# Fitting a minibinder to the NrdR ATP-cone

The surface covered by this binder was largely helical, a stretch of aromatic and aliphatic side chains bordered by lysines and arginines. It belonged to the ATP-cone domain of the transcriptional repressor NrdR from Nitrosomonas europaea.

Target sequence: PQVIKQDGNRVEFNREKLYTSFARALHKRPVPTGQVDAAIERILQKLLGSGVQEISSRTIGEWVMQELYSLDKVAYIRFASVYRSFEDVGD

Starting binder, 86 residues: SFFKELLSIMKKYVDKAQDDSEAIAQFISELERLLRRVKSKNPKLAKLIRLIISELKIVKKELDGDDDDDGGGYAIFFFLYFIVNN

Predicted complex (target, then binder):
Amino acid sequence: PQVIKQDGNRVEFNREKLYTSFARALHKRPVPTGQVDAAIERILQKLLGSGVQEISSRTIGEWVMQELYSLDKVAYIRFASVYRSFEDVGD
Amino acid sequence: SFFKELLSIMKKYVDKAQDDSEAIAQFISELERLLRRVKSKNPKLAKLIRLIISELKIVKKELDGDDDDDGGGYAIFFFLYFIVNN
Repeated sequence: PQVIKQDGNRVEFNREKLYTSFARALHKRPVPTGQVDAAIERILQKLLGSGVQEISSRTIGEWVMQELYSLDKVAYIRFASVYRSFEDVGD
Repeated sequence: SFFKELLSIMKKYVDKAQDDSEAIAQFISELERLLRRVKSKNPKLAKLIRLIISELKIVKKELDGDDDDDGGGYAIFFFLYFIVNN
């Protein structure tokens, strides 16, 4: 499926980019790699189960935020603050 | 647009800055220059830029020999990398 970014551009969903995003956010955090892999799989299952051809980056971001909360609450808090501000700009 | 300028700056630095204090300083400097141009014209975007700068300064302090634990300073890079790549 395609991801519709905040600037209106469309990109194909890329699992490896999502993994890299988690790895960078959790750098030096005590989160086992297997938990990161499971979080990505849950996001992929939501994406595929939805059946949509296109999905907003906002929706994916919300799923990412849910998973990040489960993985590391400190990282979640900082991500949520910045992400909320980013959403406000996108309105 | 200013938003596209912000995205361009983020793309330039997202891979360099996580472990490089000088690259973070350059990133902050470019964001501060953009912020001055945005400030009165787009308050929501100015707020976002200020938040990104604040988080980057925390990461830079940690890299420069900070005594604190490994807090969540790297979460900003998750945000940046996610936005640039998605």

None of these binders was made or tested, so all structures and binding effects are predictions. Each mutant was built from the best design so far, called the reference, and compared with it. Replacements were carried forward only when the mutant became the new reference.

## 1. F78L

Phe78, in the binder's fourth helix, lay against target Ser21, Phe22, Ala25, Val64 and Phe79. In our computational screen, F78L was predicted to strengthen binding, and the mutant became the reference. Leucine kept those partners and added target Leu68. The rigid ring may have been too bulky for this site.

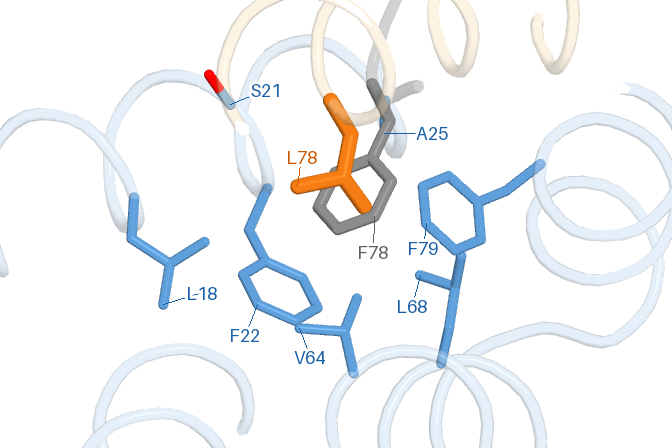
F78L, with the old side chain in gray, the new one in orange, and target residues including Phe22, Val64 and Leu68 in blue. Only one of the repeated predictions is pictured each time, with dashes for its possible hydrogen bonds; the discussion ignores those that don't recur across predictions.

## 2. L45S and L48A

In the binder's third helix, Leu45 touched target Val89, while Leu48 covered target Ser85, Phe86 and Val89 and made a backbone hydrogen bond to Ser85. With L45S and L48A, the binder's predicted hold loosened. The mutant could not be placed reliably on the target, so lost hydrophobic packing is only a plausible explanation.

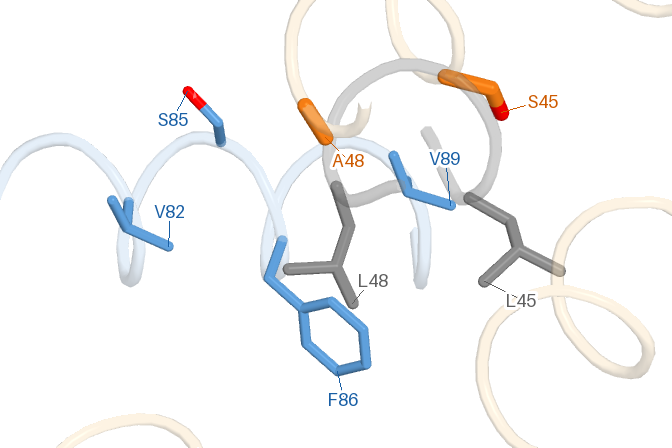
L45S and L48A near target Ser85, Phe86 and Val89.

## 3. F3L and Y81A

Binder Phe3, in the first helix, met target Phe86 and Val89. Tyr81, in the fourth, rested on target Lys17, Leu18 and Ser21. Per the model, F3L with Y81A probably lowered affinity. Leu3 retained only Val89, and Ala81 merely grazed Ser21. Either loss of aromatic packing could have contributed.

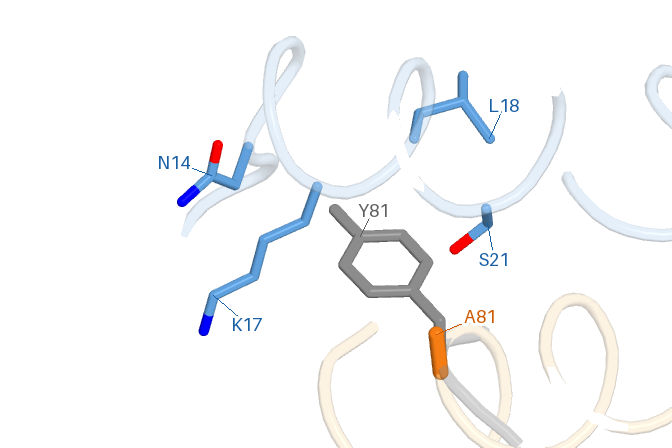
Y81A beside target Lys17, Leu18 and Ser21.

## 4. F82M

Phe82, in the binder's fourth helix, contacted target Ser57, Ile60, Gly61 and Tyr83. Compared with the reference, F82M produced roughly equivalent predicted binding and was not kept. Methionine settled against target Ile60, Val64 and Phe79, and binder Asp15 gained a salt bridge to target Lys17. One set of hydrophobic contacts apparently substituted for another.

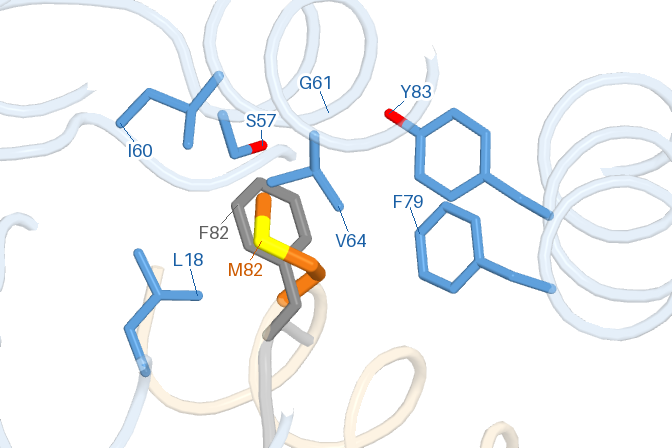
F82M among target Ile60, Val64, Phe79 and Tyr83.

## 5. L51I

Leu51, in the binder's third helix, only brushed target Ser81 and Ser85. When the L51I mutant was assessed, its computed binding was about on par with the reference, so leucine stayed. Isoleucine leaned on target Val82, seemingly too small a gain to matter.

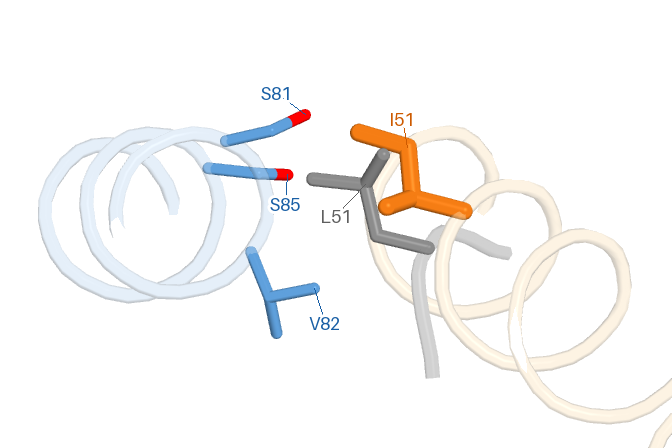
L51I near target Ser81, Val82 and Ser85.

## 6. Y81A and I83V

In the binder's fourth helix, Tyr81 lay across target Lys17, Leu18 and Ser21, and Ile83 met target Phe86. Had Y81A and I83V been adopted, the target would have been held more weakly, according to the prediction. Val83 still reached Phe86, whereas Ala81 hardly reached Ser21. That suggests the alanine was costly, although it was never tried alone.

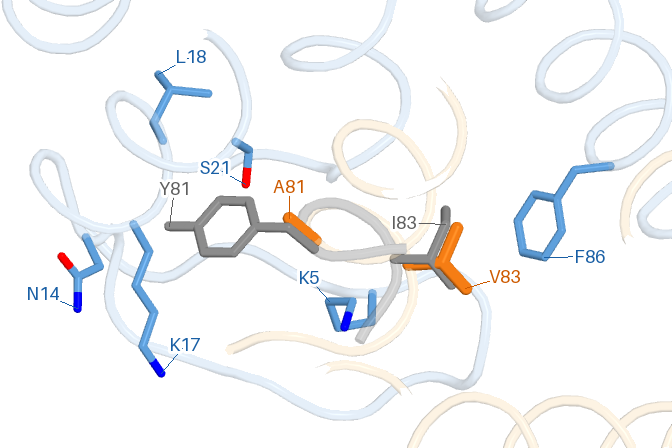
Y81A and I83V with target Lys17, Leu18, Ser21 and Phe86.

## 7. D19Q

Asp19, in a binder loop, formed a salt bridge with target Arg24. In our screen, D19Q was predicted to leave binding about unchanged, and it was set aside. Glutamine only skimmed Arg24, and binder Gln18 lost its hydrogen bond to that arginine. Perhaps these polar links added little because water competes for them.

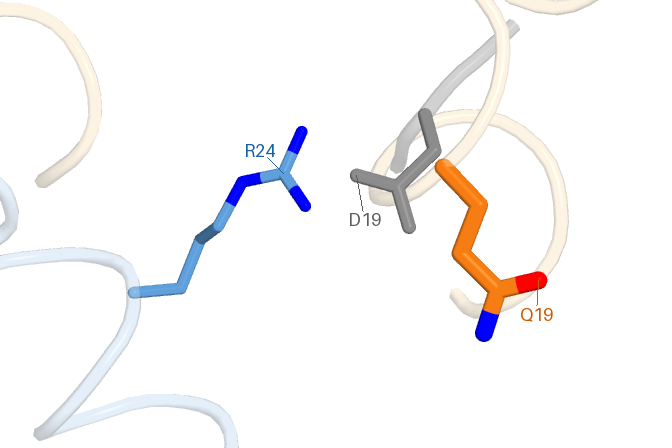
D19Q beside target Arg24.

## 8. N86F

The binder's C-terminal loop residue, Asn86, made glancing contact with target Val3, Lys5, Val11, Phe13 and Asn14. With N86F, the modelled hold tightened, giving a new reference. Phenylalanine nestled against target Val3, Phe13 and Leu18 and made a backbone hydrogen bond to target Ser57. The ring probably buried a greasy patch that suited asparagine poorly.

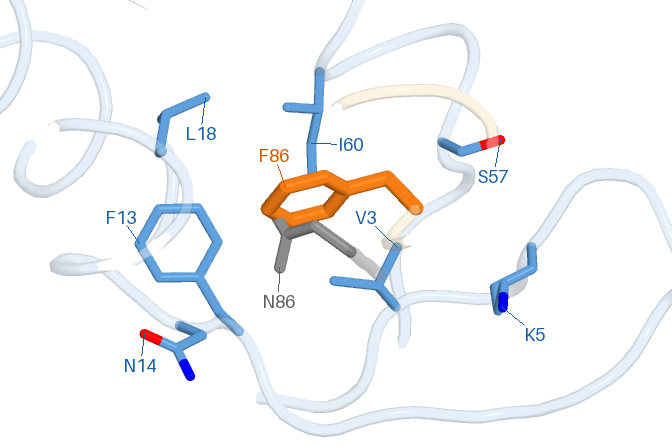
N86F among target Val3, Phe13, Leu18 and Ser57.

## 9. L78M and F86D

Binder Leu78 occupied the site around target Phe22, Val64 and Leu68, while binder Phe86 covered target Val3, Phe13 and Leu18. Per the model, L78M with F86D probably reduced affinity. Met78 lost Leu68, and Asp86 gave up the hydrophobic patch and the bond to target Ser57. Binder Tyr74, Tyr81 and Phe82 also lost some packing. A charge at that patch was a likely liability, though methionine may have contributed.

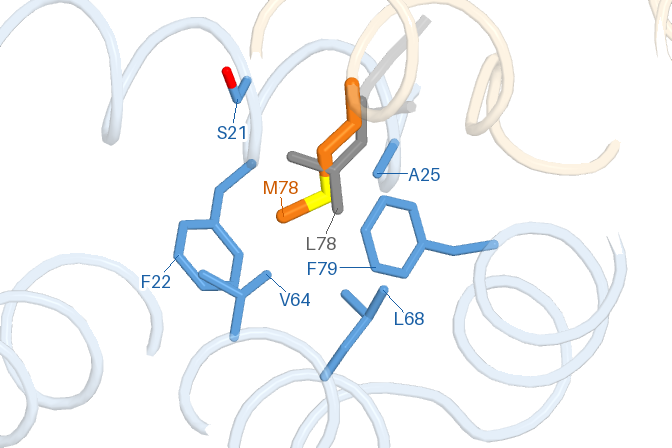
L78M among target Phe22, Val64, Leu68 and Phe79.

## 10. L48I

Leu48, in the binder's third helix, pressed on target Ser85, Phe86 and Val89. Against the reference, L48I produced looser predicted binding. Isoleucine kept the same partners, although binder Lys44 lost touch with target Asp88. The contacts explain little here, but branching nearer the backbone may have disturbed the helix's fit.

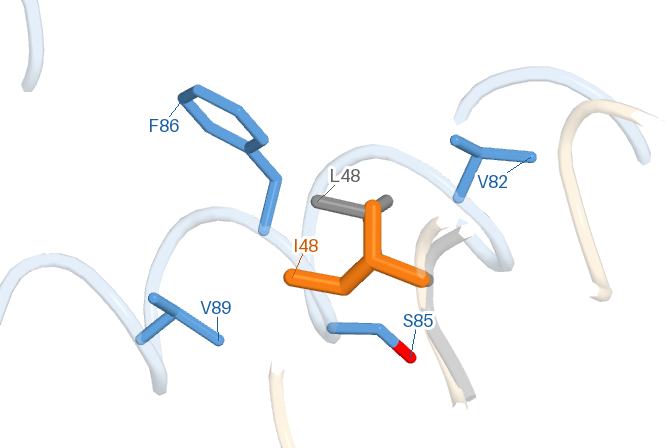
L48I beside target Ser85, Phe86 and Val89.

## 11. G72S and Y81S

Gly72, in the loop before the binder's fourth helix, lightly touched target Arg29, Val74 and Arg78. Binder Tyr81 now rested on target Ser21 and Arg24. For the mutant carrying G72S and Y81S, computed binding was stronger, and it became the reference.

Ser72 lay against Arg29 and hydrogen-bonded to Arg78, while Ser81 hydrogen-bonded to Ser21. These bonds may have outweighed packing lost at binder Ala75 and Leu78. Serine offered a hydroxyl that alanine at position 81 had lacked, but neither replacement can be credited alone.

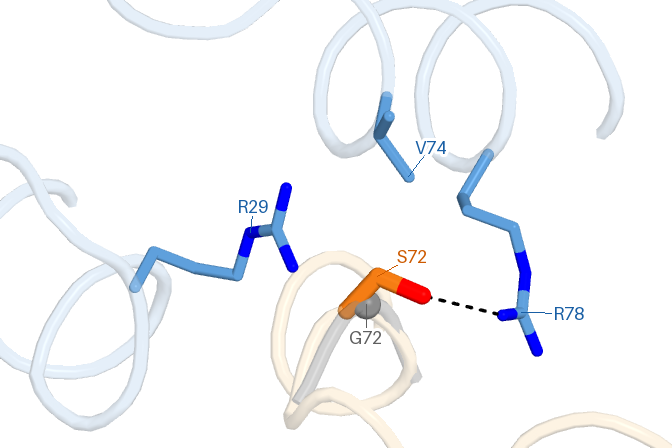
G72S near target Arg29, Val74 and Arg78.

## 12. L80M

Leu80, in the binder's fourth helix, had no lasting contact with the target. Had L80M been adopted, the target would have been held more weakly in the model. Methionine made no lasting contact either, and binder Phe77 gained packing against target Arg24. The contacts did not explain the decline.

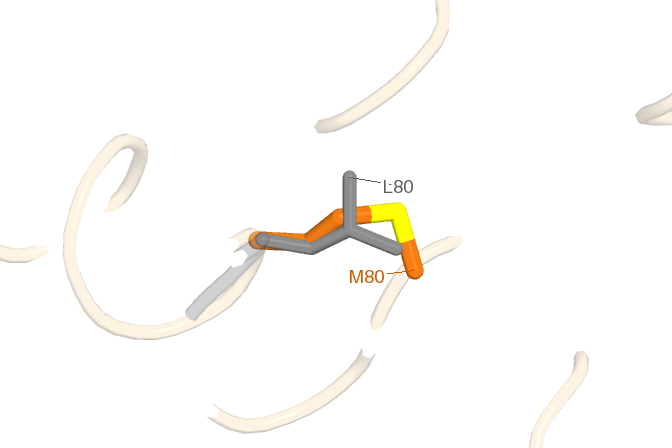
L80M, with no target residue close enough to be drawn.

## 13. Q18S and L51Y

Gln18, in the binder's first helix, lay against target Arg24, and Leu51, in the third, grazed target Ser81, Val82 and Ser85. In our screen, Q18S with L51Y was predicted to weaken binding. Ser18 still met Arg24, as binder Val14 and Phe77 now did, and Tyr51 pressed against target Ser81 and Val82. These added contacts left the outcome unexplained.

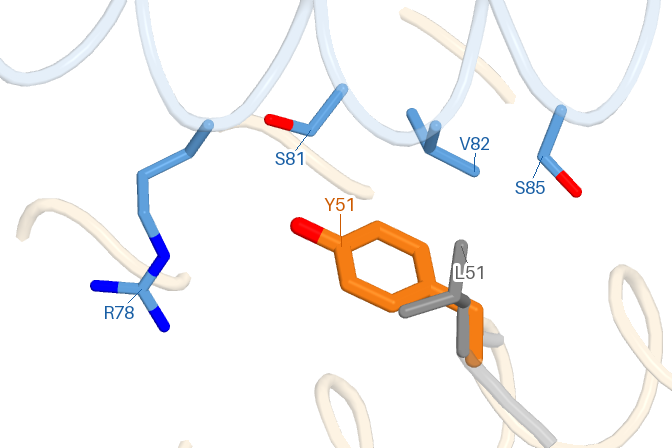
L51Y near target Arg78, Ser81, Val82 and Ser85.

## 14. E62D

Glu62, in the binder's third helix, lay against target Lys28 and formed a salt bridge with it. With E62D, the predicted hold was essentially unchanged, and glutamate stayed. Aspartate preserved both interactions, suggesting that the flexible lysine could accommodate a shorter acid.

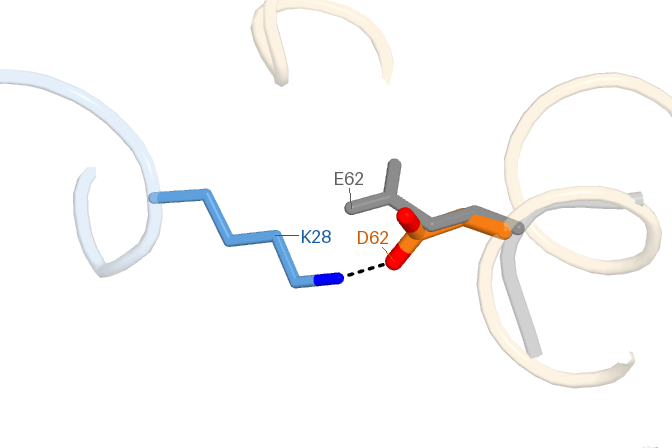
E62D beside target Lys28.

## 15. V84D and F86M

Val84, late in the binder's fourth helix, made a backbone hydrogen bond to target Lys5, and binder Phe86 touched target Phe13 and Leu18. Per the model, V84D with F86M probably did not alter affinity much, and neither was kept. Asp84 preserved the backbone bond, while Met86 met target Val3 and Phe13. Methionine was plausibly greasy enough to stand in for the ring.

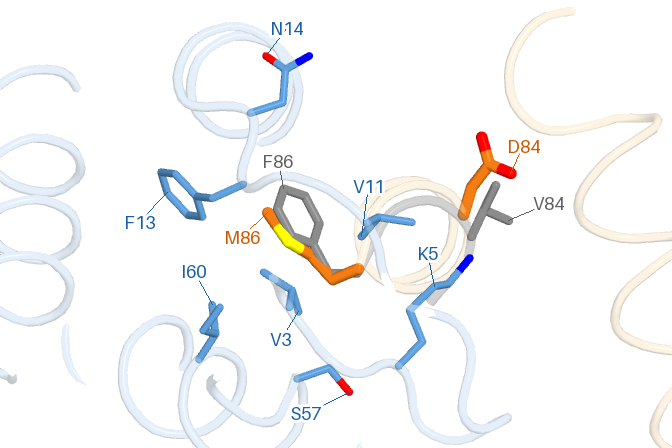
V84D and F86M near target Val3, Lys5 and Phe13.

## 16. F77L and L78G

In the binder's fourth helix, Phe77 had no consistent target contact, while Leu78 touched target Ser21, Phe22, Leu68 and Phe79. Compared with the reference, F77L with L78G produced tighter predicted binding, and both were kept.

Leu77 only brushed target Arg24, and Gly78 skimmed target Ser21, Arg24, Ala25 and Phe79. Binder Leu7 gained target Phe86, and binder Ala75 gained target Arg78 and Phe79. However, binder Ser72 and Ser81 lost their earlier hydrogen bonds, and Tyr74 lost target Ala25. Removing bulk may have let the helix reseat, though the two effects cannot be separated.

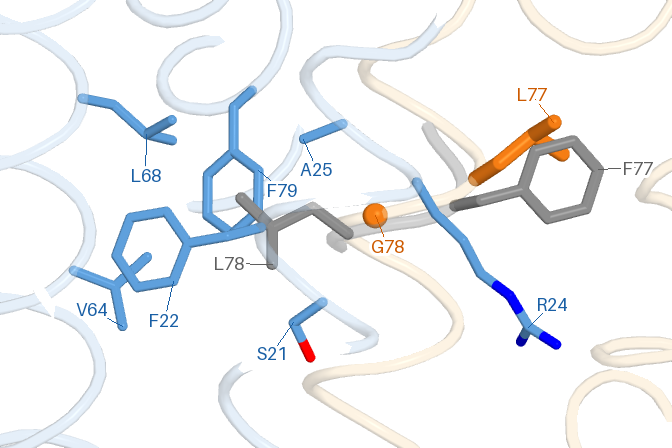
F77L and L78G near target Ser21, Arg24, Ala25 and Phe79.

## The resulting design

Mutant 16 was the best overall, with far better predicted binding than the start and a confidently modelled interface. It differed from the start by G72S, F77L, F78G, Y81S and N86F.

Final binder sequence: SFFKELLSIMKKYVDKAQDDSEAIAQFISELERLLRRVKSKNPKLAKLIRLIISELKIVKKELDGDDDDDGSGYAILGFLSFIVNF

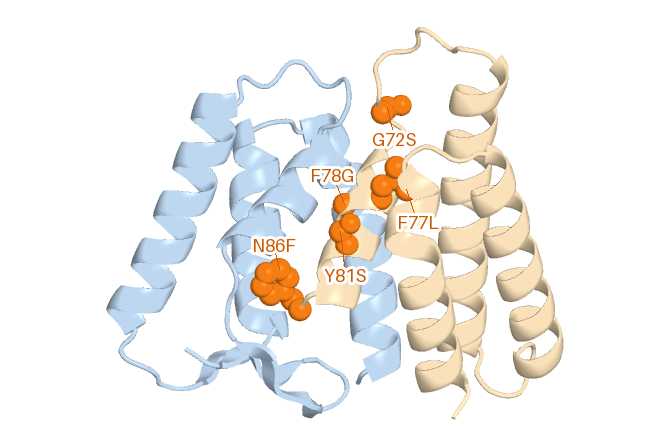
The final complex, with the target in pale blue, the binder in pale orange and side chains that differ from the start as orange spheres.

## What this target wants

The predictions favored a broad hydrophobic interface. Binder Phe3, Leu7, Leu45, Leu48 and Ile83 covered the area around target Phe86 and Val89, with leucine preferred to isoleucine at 48. Binder Ala75, Ile76 and Phe79 lined the target helix bearing Val82, and binder Phe82 reached target Ile60 and Val64, where methionine also served. Binder position 86 favored a large nonpolar side chain against target Val3 and Phe13.

Small residues suited binder positions 72, 78 and 81 in the combinations tried. In the final model, binder Ser72 made a backbone hydrogen bond to target Arg78, and binder Ser81 hydrogen-bonded to target Arg24. Binder acids complemented the same arginines, Asp15 pairing with Arg24 and Glu55 with Arg78.

The predictions argued against stripping binder Leu45 and Leu48 together, and against methionine at 80. Alanine at 81, aspartate at 86 and tyrosine at 51 also deserve caution, though each was seen only alongside another replacement.